# Reading a nanobody interface on a PspA-associated domain

The surface this nanobody covers on its target, a PspA-associated domain-containing protein, combines leucine-bearing helices, a short strand and several acidic residues.

Target sequence: MIVRIMGEGQVRLADGHLTELNKLDDELLSEMENGDGPGFRRTLQALLTRVRDLGEPLPDDSLEPSELILPSPDATLDEVRDLLSDDGLIPG

Starting nanobody (VHH): EVQLVESGGGLVQPGGSLRLSCAASGFTISNAVMAWFRQAPGKEREGVSGILVKYSPTYYADSVKGRFTISSDNAKNTVYLQMNSLRPEDTAVYYCARLEQKGPIVRFFSEPDYWGKGTLVTVSS

The predicted pose of the binder on its target:
């Protein structure tokens, strides 16, 4: 599968790792719901580190579509929470 | 209130083309993952295509790859499905949907949280 880390690039990852990514995503969601900023940051860095370690980076000029999109390394709990809210109801 | 309204369905001959539209209201599609599903008679509803509108990545089911193209128009708050080289097997009710995003990882395979009413596509000679 192809995974994009926002602000960084694309990584090719074996599909067998999807279960581990889902567990980390659930942990991030729990930390976000509880307002645990330090926990969110720790879990986000763990997620990104696992993807970098397990995956093979794609060239910056790759045309392959991503199946999963991960937050940037600099993303904060509040920034990600804003993306998941209904803020999309506000006209551009 | 969130609403999704499909249009553009109809009767078409095999090899023909149709363009489906999904007009969204109650939210801005620019931050959403939008998708098309279809349900053929006697079958379960299945995913056809999806788009993460903000960044434009797309997904297609293998059965439609190369024939169907999903797109969006943020100014009209509308998602499209261009269907080319239609086959009798493409006969179905086509539904527009918004995919629920539960966590910080954006996915093309999450459950929909809103559905349109559907538009019928019949491919028959």
């Amino acid at each position: 599968m192809i995974v994009r880390i926002m602000g960084e690039g694309q990584v090719r990852l074996a599909d067998g790792h999807l279960t581990e990514l889902n567990k980390l995503d659930d942990e991030l969601l729990s930390e976000m719901e509880n307002g645990d900023g330090p926990g969110f940051r720790r879990t986000l860095q763990a997620l990104l580190t696992r993807v970098r370690d397990l995956g093979e980076p794609l060239p910056d000029d790759s045309l392959e579509p991503s199946e999963l999109i991960l937050p940037s390394p600099d993303a904060t709990l509040d920034e990600v929470r804003d993306l998941l809210s209904d803020d999309g109801l506000i006209p551009g | 209130e969130v609403q999704l309204v499909e249009s553009g369905g109809g009767l078409v001959q095999p090899g023909g083309s149709l363009r489906l539209s999904c007009a969204a209201s109650g939210f801005t599609i620019s931050n959403a993952v939008m998708a098309w599903f279809r349900q053929a008679p006697g079958k379960e509803r299945e995913g056809v295509s999806g788009i993460l509108v903000k960044y434009s990545p797309t997904y297609y089911a293998d059965s439609v790859k190369g024939r169907f193209t999903i797109s969006s128009d943020n100014a009209k708050n509308t998602v499209y499905l261009q269907m080319n080289s239609l086959r009798p097997e493409d006969t179905a009710v086509y539904y527009c949907a918004r995919l629920e995003q539960k966590g910080p990882i954006v996915r093309f395979f999450s459950e929909p949280d809103y559905w349109g009413k559907g538009t019928l596509v019949t491919v028959s000679s």

The structures and binding effects described here are computational predictions, not measurements. Numbering is sequential along each chain rather than by an antibody scheme. Every mutation is in the binder, and each mutant is made from and compared with the working design, the best so far.

## 1. L52W/L99E/F109L

Problem: In CDR2, L52 rests against target I69. In CDR3, L99 has no lasting target contact and F109 grazes target E67. How does L52W/L99E/F109L compare?

Solution: It ranks better and becomes the working design. W52 covers target M6 as well as I69, while E99 and L109 make no lasting contact. Binder Y55 gains target L83, and binder Y59 gains target E67. The larger ring plausibly buries more hydrophobic surface, though its contribution is not isolated.

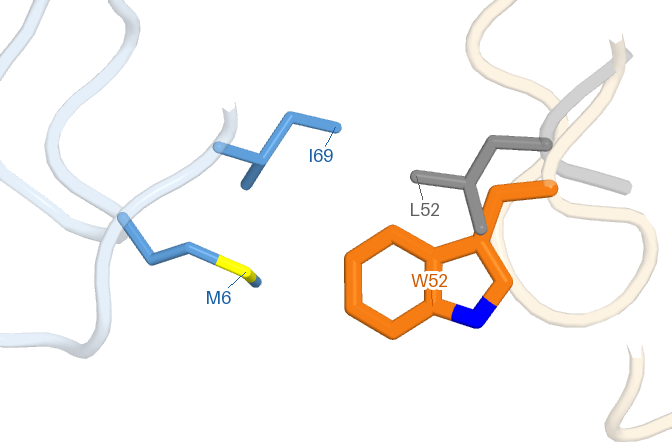
L52W beside target M6 and I69, with the old side chain gray, the new one orange and target residues blue. These views use one predicted model apiece and draw its polar contacts as dashes; the text goes by what most predictions agree on, which may be fewer bonds.

## 2. T28N/Y59V/G103P

Problem: T28 brushes target D87 and G88, Y59 lies against target P65, S66 and E67, and G103 skims target D25, L29 and L84. What does T28N/Y59V/G103P do?

Solution: Predicted affinity falls sharply, and the binder cannot be placed reliably. Proline may distort the CDR3 backbone and valine may cover less than tyrosine, but their effects cannot be separated.

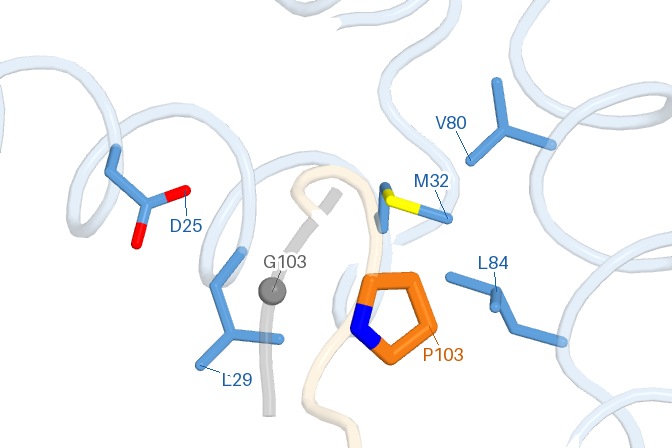
G103P with target D25, L29, M32, V80 and L84.

## 3. T28M/N31D/Y59S

Problem: T28 and N31 both lightly touch target D87 and G88, while Y59 covers target P65 through E67. How does T28M/N31D/Y59S fare?

Solution: It underperforms in silico. M28 has no lasting contact, D31 grazes target G88 and L89, and S59 only brushes target P65 and S66. Binder K65 gains target P65, and binder P104 trades target P71 for L29. Losing the ring could contribute, as could adding negative charge near an acidic loop.

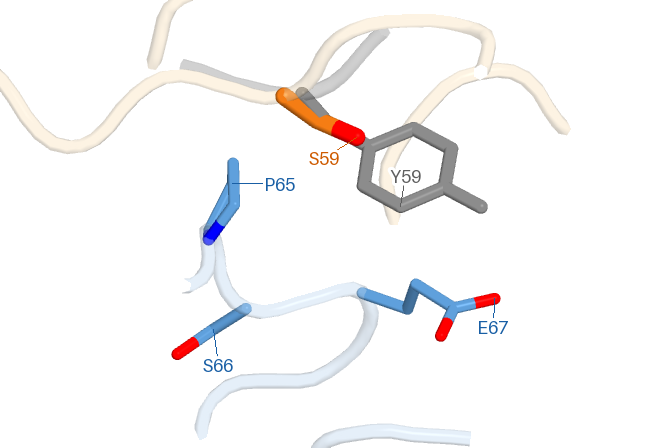
Y59S with target P65, S66 and E67.

## 4. T58A/Y59S/G103S

Problem: T58 just reaches target P65, Y59 covers target P65 through E67, and G103 skims target D25, L29 and L84. What follows from T58A/Y59S/G103S?

Solution: The mutant ranks far worse, with no dependable bound structure. Mutant 3 stays in place despite Y59S, so suspicion falls on T58A or G103S. Position 103 may need glycine's small size or flexibility.

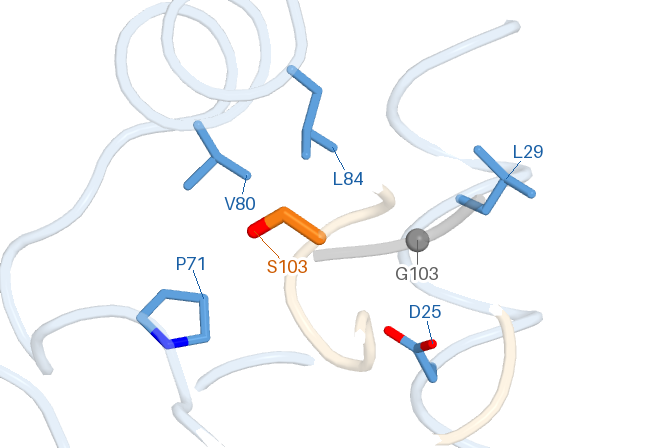
G103S, laid onto the earlier design's pose, with target D25, L29, P71, V80 and L84.

## 5. P104V/I105L/F108I

Problem: P104 nestles against target L28, M32, P71 and V80. I105 contacts target L21, D25, L47, L68 and L70, with a backbone hydrogen bond to D25. F108 touches target E67 and I69 and pairs backbones with E67. How does P104V/I105L/F108I rank?

Solution: It is inferior by the score, and its placement is uncertain. All three replacements are hydrophobic, which suggests that shape or backbone geometry also matters at one or more of these positions.

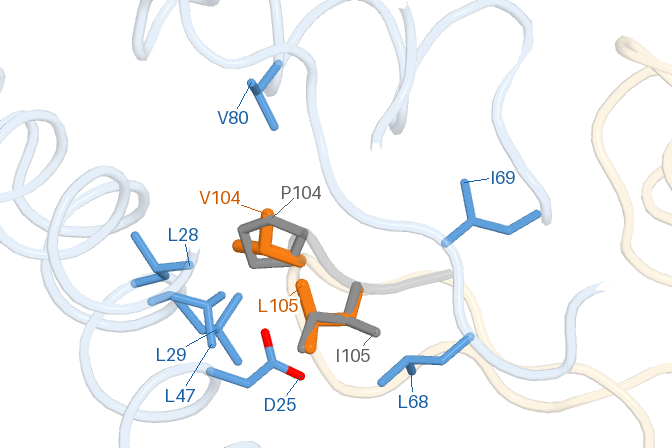
P104V and I105L with target D25, L28, L29, L47, L68, I69 and V80.

## 6. Y59D/G103K/F108M

Problem: Y59 and F108 both meet target E67, with Y59 also on P65 and S66 and F108 on I69. G103 skims target D25, L29 and L84. What is expected of Y59D/G103K/F108M?

Solution: It is predicted to bind far worse, and no clear binding mode emerges. Aspartate may repel target E67, and lysine may crowd the loop. Every G103 replacement so far accompanies a large drop, but always alongside a Y59 mutation.

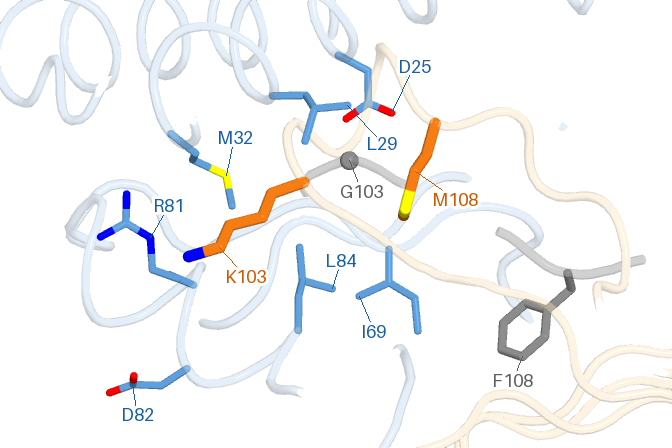
F108M and G103K, laid onto the earlier design's pose, with target D25, L29, M32, I69, R81, D82 and L84.

## 7. R107T

Problem: R107 forms a hydrogen bond with target N22 and a salt bridge with D25, and leans on L68. What does R107T alone do?

Solution: Predicted affinity falls, and the binder's position becomes unclear. Threonine is probably too short to span these target residues.

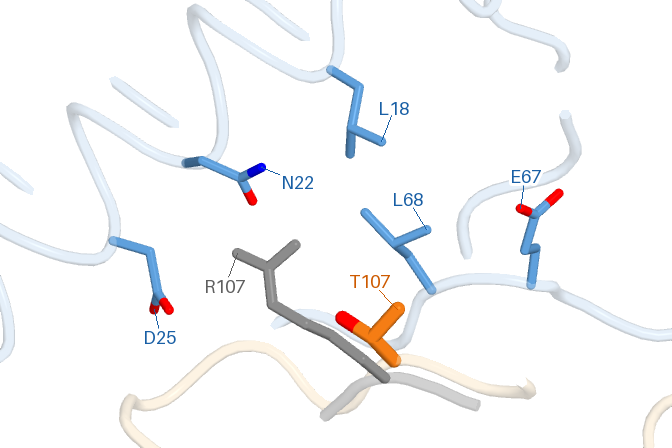
R107T with target L18, N22, D25, E67 and L68.

## 8. G26D/V106I/R107Y

Problem: G26 has no lasting contact, V106 pairs backbones with target I69, and R107 engages target N22, D25 and L68. How does G26D/V106I/R107Y compare?

Solution: It ranks about the same, so the working design stays. D26 in the binder remains uninvolved, I106 keeps the pairing and adds packing against target I69, and binder N31 gains target D86. Y107 lacks the salt bridge but hydrogen-bonds to target N22 and contacts L18 and L68. Reach may therefore matter more than charge at 107, although the other mutations could be compensating.

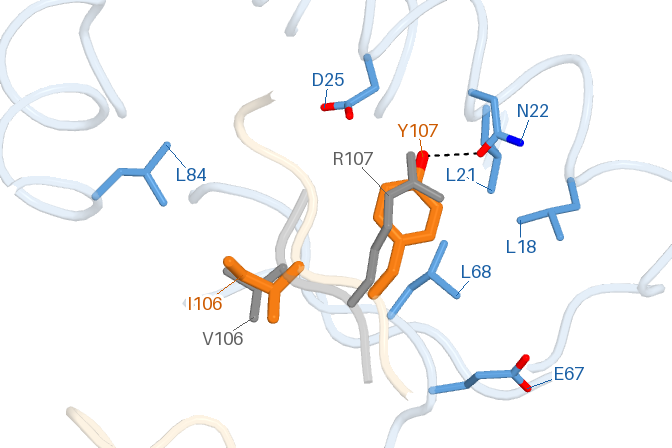
R107Y and V106I with target L18, L21, N22, D25, E67, L68 and L84.

## 9. T58A/R98H/K102R

Problem: T58 lightly touches target P65, R98 target G88 and L89, and K102 target L29. What happens with T58A/R98H/K102R?

Solution: The mutant ranks worse and lacks a trustworthy bound structure. Such faint original contacts do not explain the decline.

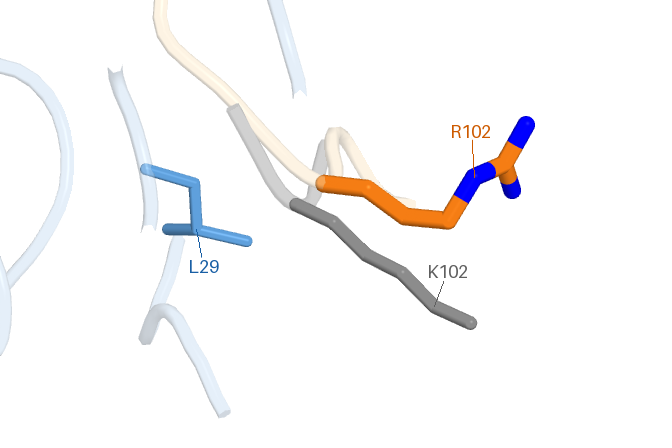
K102R with target L29.

## 10. K102R

Problem: K102 grazes target L29. How does K102R fare by itself?

Solution: It outperforms the working design in silico and replaces it. R102 still only grazes target L29, so the contacts leave the gain unexplained. The decline in mutant 9 now seems to come from T58A, R98H or both.

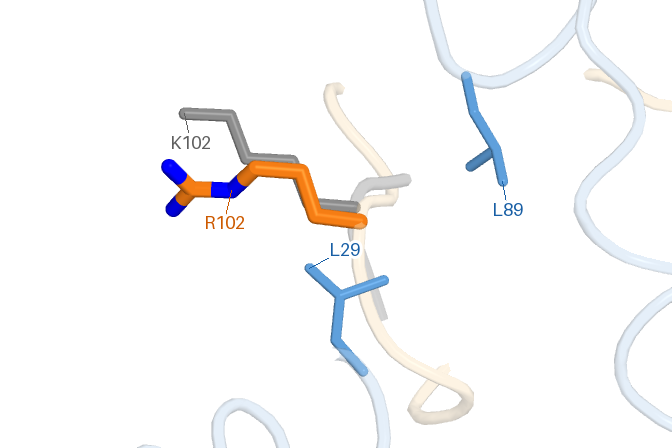
K102R with target L29 and L89.

## 11. F108M

Problem: F108 lies against target E67 and I69 and shares a backbone hydrogen bond with E67. What does F108M alone do?

Solution: It is predicted to bind worse. M108 keeps those contacts, but binder Y59 loses target S66, and binder P104 trades target P71 for L29. The flexible side chain may seat the loops differently in this background.

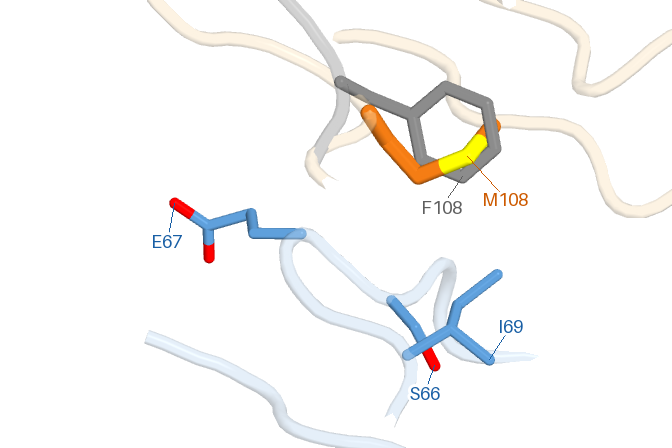
F108M with target S66, E67 and I69.

## 12. F27E/P57I/E100R

Problem: F27 and E100 have no lasting target contact, and P57 rests on target I69. How does F27E/P57I/E100R rank?

Solution: It is superior by the score and is carried forward. I57 still meets target I69, R100 has no lasting contact, and E27 sits near the like-charged target D87. These contacts offer no clear cause. Isoleucine may fit better, or R100 may complement the acidic target from a distance.

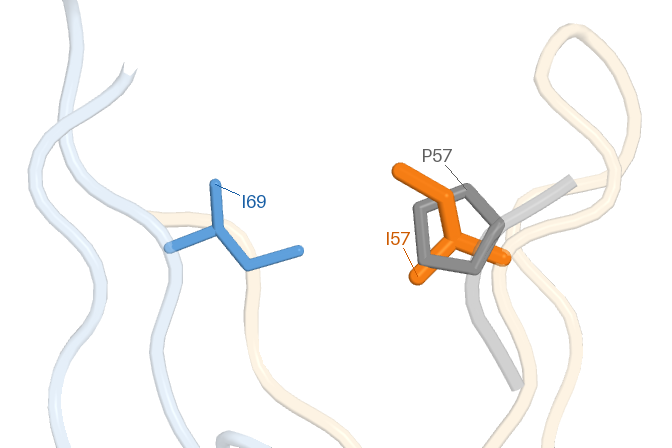
P57I with target I69.

## 13. K54A/E99L/F108M

Problem: K54 brushes target D82 and L83, E99 has no lasting contact, and F108 meets target E67 and I69. What is the effect of K54A/E99L/F108M?

Solution: Predicted affinity rises, making this the working design. A54 grazes target L83, L99 stays out of contact, and M108 keeps phenylalanine's partners. Binder R102 shifts from target L29 to N22, binder G103 gains a backbone hydrogen bond to target D25, and binder Y55 gains target M6. Binder Y59 loses target S66 and E67. Since F108M alone ranks worse in mutant 11, its companions or the changed background probably account for the gain.

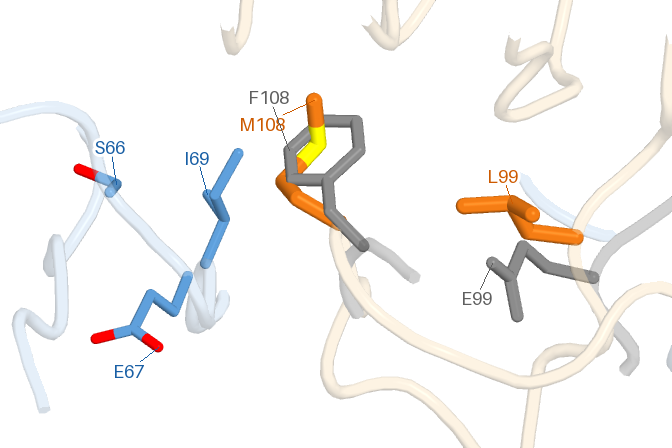
F108M and E99L with target S66, E67 and I69.

## 14. R102N

Problem: R102 now lies against target N22 and forms a salt bridge with target D26. What does R102N do?

Solution: The mutant ranks far worse, with no reliable placement. Short, neutral asparagine cannot form a salt bridge, which suggests that this acidic helix face favors a long, positive side chain.

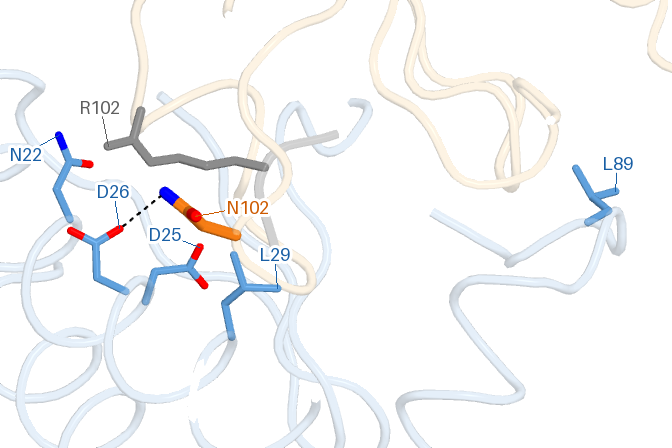
R102N with target N22, D25, D26, L29 and L89.

## 15. N31P/Y55H/Y59F

Problem: N31 touches target L83 and hydrogen-bonds to its backbone, Y55 covers target M6 and L83, and Y59 rests on target P65. How does N31P/Y55H/Y59F fare?

Solution: It underperforms in silico. P31 meets target D86 and D87 instead, H55 keeps only target L83, and F59 touches target P65 and E67. Binder V106 loses its packing against target I69. The missing hydrogen bond and reduced hydrophobic cover are both plausible causes.

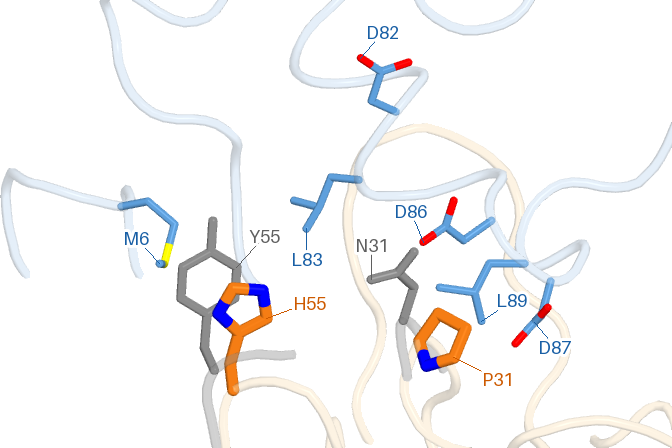
N31P and Y55H with target M6, D82, L83, D86, D87 and L89.

## 16. E27F/I57V/R102K

Problem: E27 grazes target D86 and D87, I57 contacts target M6 and I69, and R102 engages target N22 and D26. What follows from E27F/I57V/R102K?

Solution: Predicted affinity falls. F27 brushes target D87, V57 retains only target I69, and K102 merely skims target L29. Binder G103 loses its hydrogen bond to target D25. Together with mutant 10, this suggests that arginine suits position 102 better than lysine, though the other mutations may contribute.

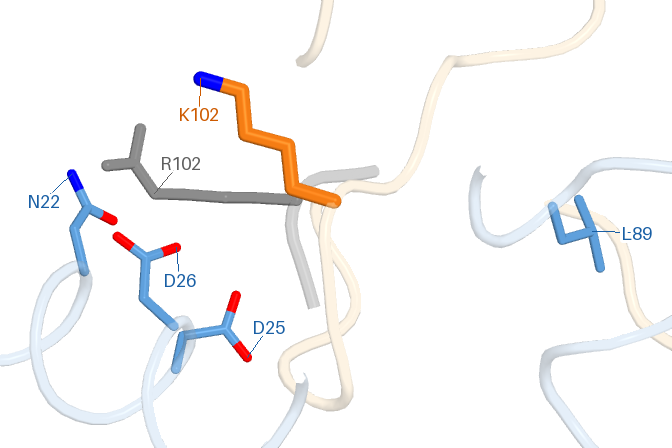
R102K with target N22, D25, D26 and L89.

## 17. R98E

Problem: R98 makes only glancing contact with target D87. How does R98E compare?

Solution: It is predicted to bind far worse. E98 has no lasting contact, and binder R102, V106 and L109 lose their packing against target N22, I69 and E67, respectively. R98 may support the shape of CDR3, and reversing its charge may also repel the acidic target.

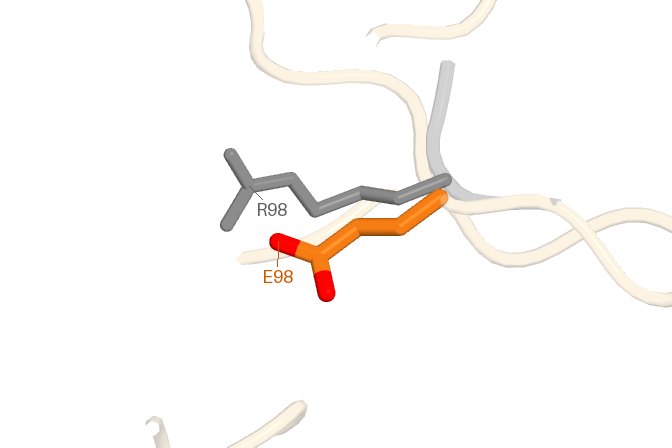
R98E, with the old binder laid onto the new pose and no target residue close enough to be drawn.

## 18. Y59F/R98A/L109F

Problem: Y59 rests on target P65, R98 brushes target D87, and L109 touches target E67. How does Y59F/R98A/L109F rank?

Solution: It is inferior by the score. F59 and F109 keep those partners, and A98 grazes target L89. Binder V2 and A32 gain target L89, while binder V106 loses its packing against target I69. Losing R98 is a plausible cause, since histidine and glutamate there also accompany declines.

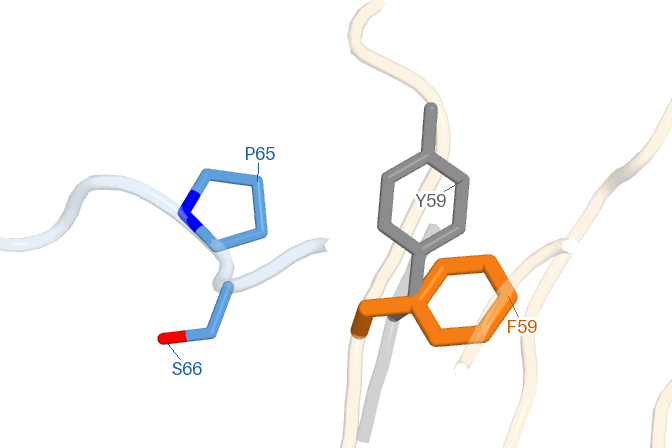
Y59F with target P65 and S66.

## What this target wants

The best design is mutant 13, which ranks far better than the start and has a confidently modelled interface. It carries F27E/L52W/K54A/P57I/E100R/K102R/F108M/F109L.

Final sequence: EVQLVESGGGLVQPGGSLRLSCAASGETISNAVMAWFRQAPGKEREGVSGIWVAYSITYYADSVKGRFTISSDNAKNTVYLQMNSLRPEDTAVYYCARLRQRGPIVRMLSEPDYWGKGTLVTVSS

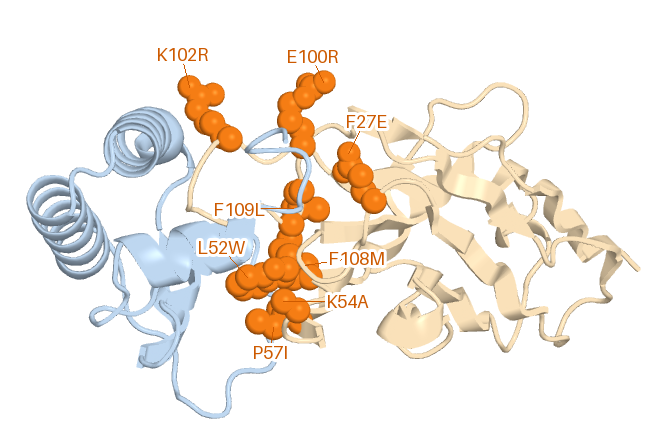
The final complex, with the target pale blue, the binder pale orange and side chains that differ from the start as orange spheres.

The predictions favor a closely fitted hydrophobic CDR3 tip. Binder P104 sits among target L28, L29, M32, V80 and L84, and binder I105 among target L21, L47, L68 and L70. Backbone hydrogen bonds tie binder G103 and I105 to target D25, and binder V106 and M108 to target I69 and E67.

Beside the tip, they favor arginine at 102, facing target D26, and a long side chain at 107 that reaches target N22 and L68. Arginine serves there, and tyrosine appears workable. In CDR2, large nonpolar surfaces from W52, Y55 and I57 cover target M6, I69 and L83, while Y59 meets target P65. Binder N31 adds a hydrogen bond to the backbone of target L83.

The clearest things to avoid, by these predictions, are short side chains at 102 or 107 and negative charge at 98, where arginine is favored despite its faint contact. Replacing G103 or reshaping P104 and I105 also looks risky, although that evidence comes only from combined mutations.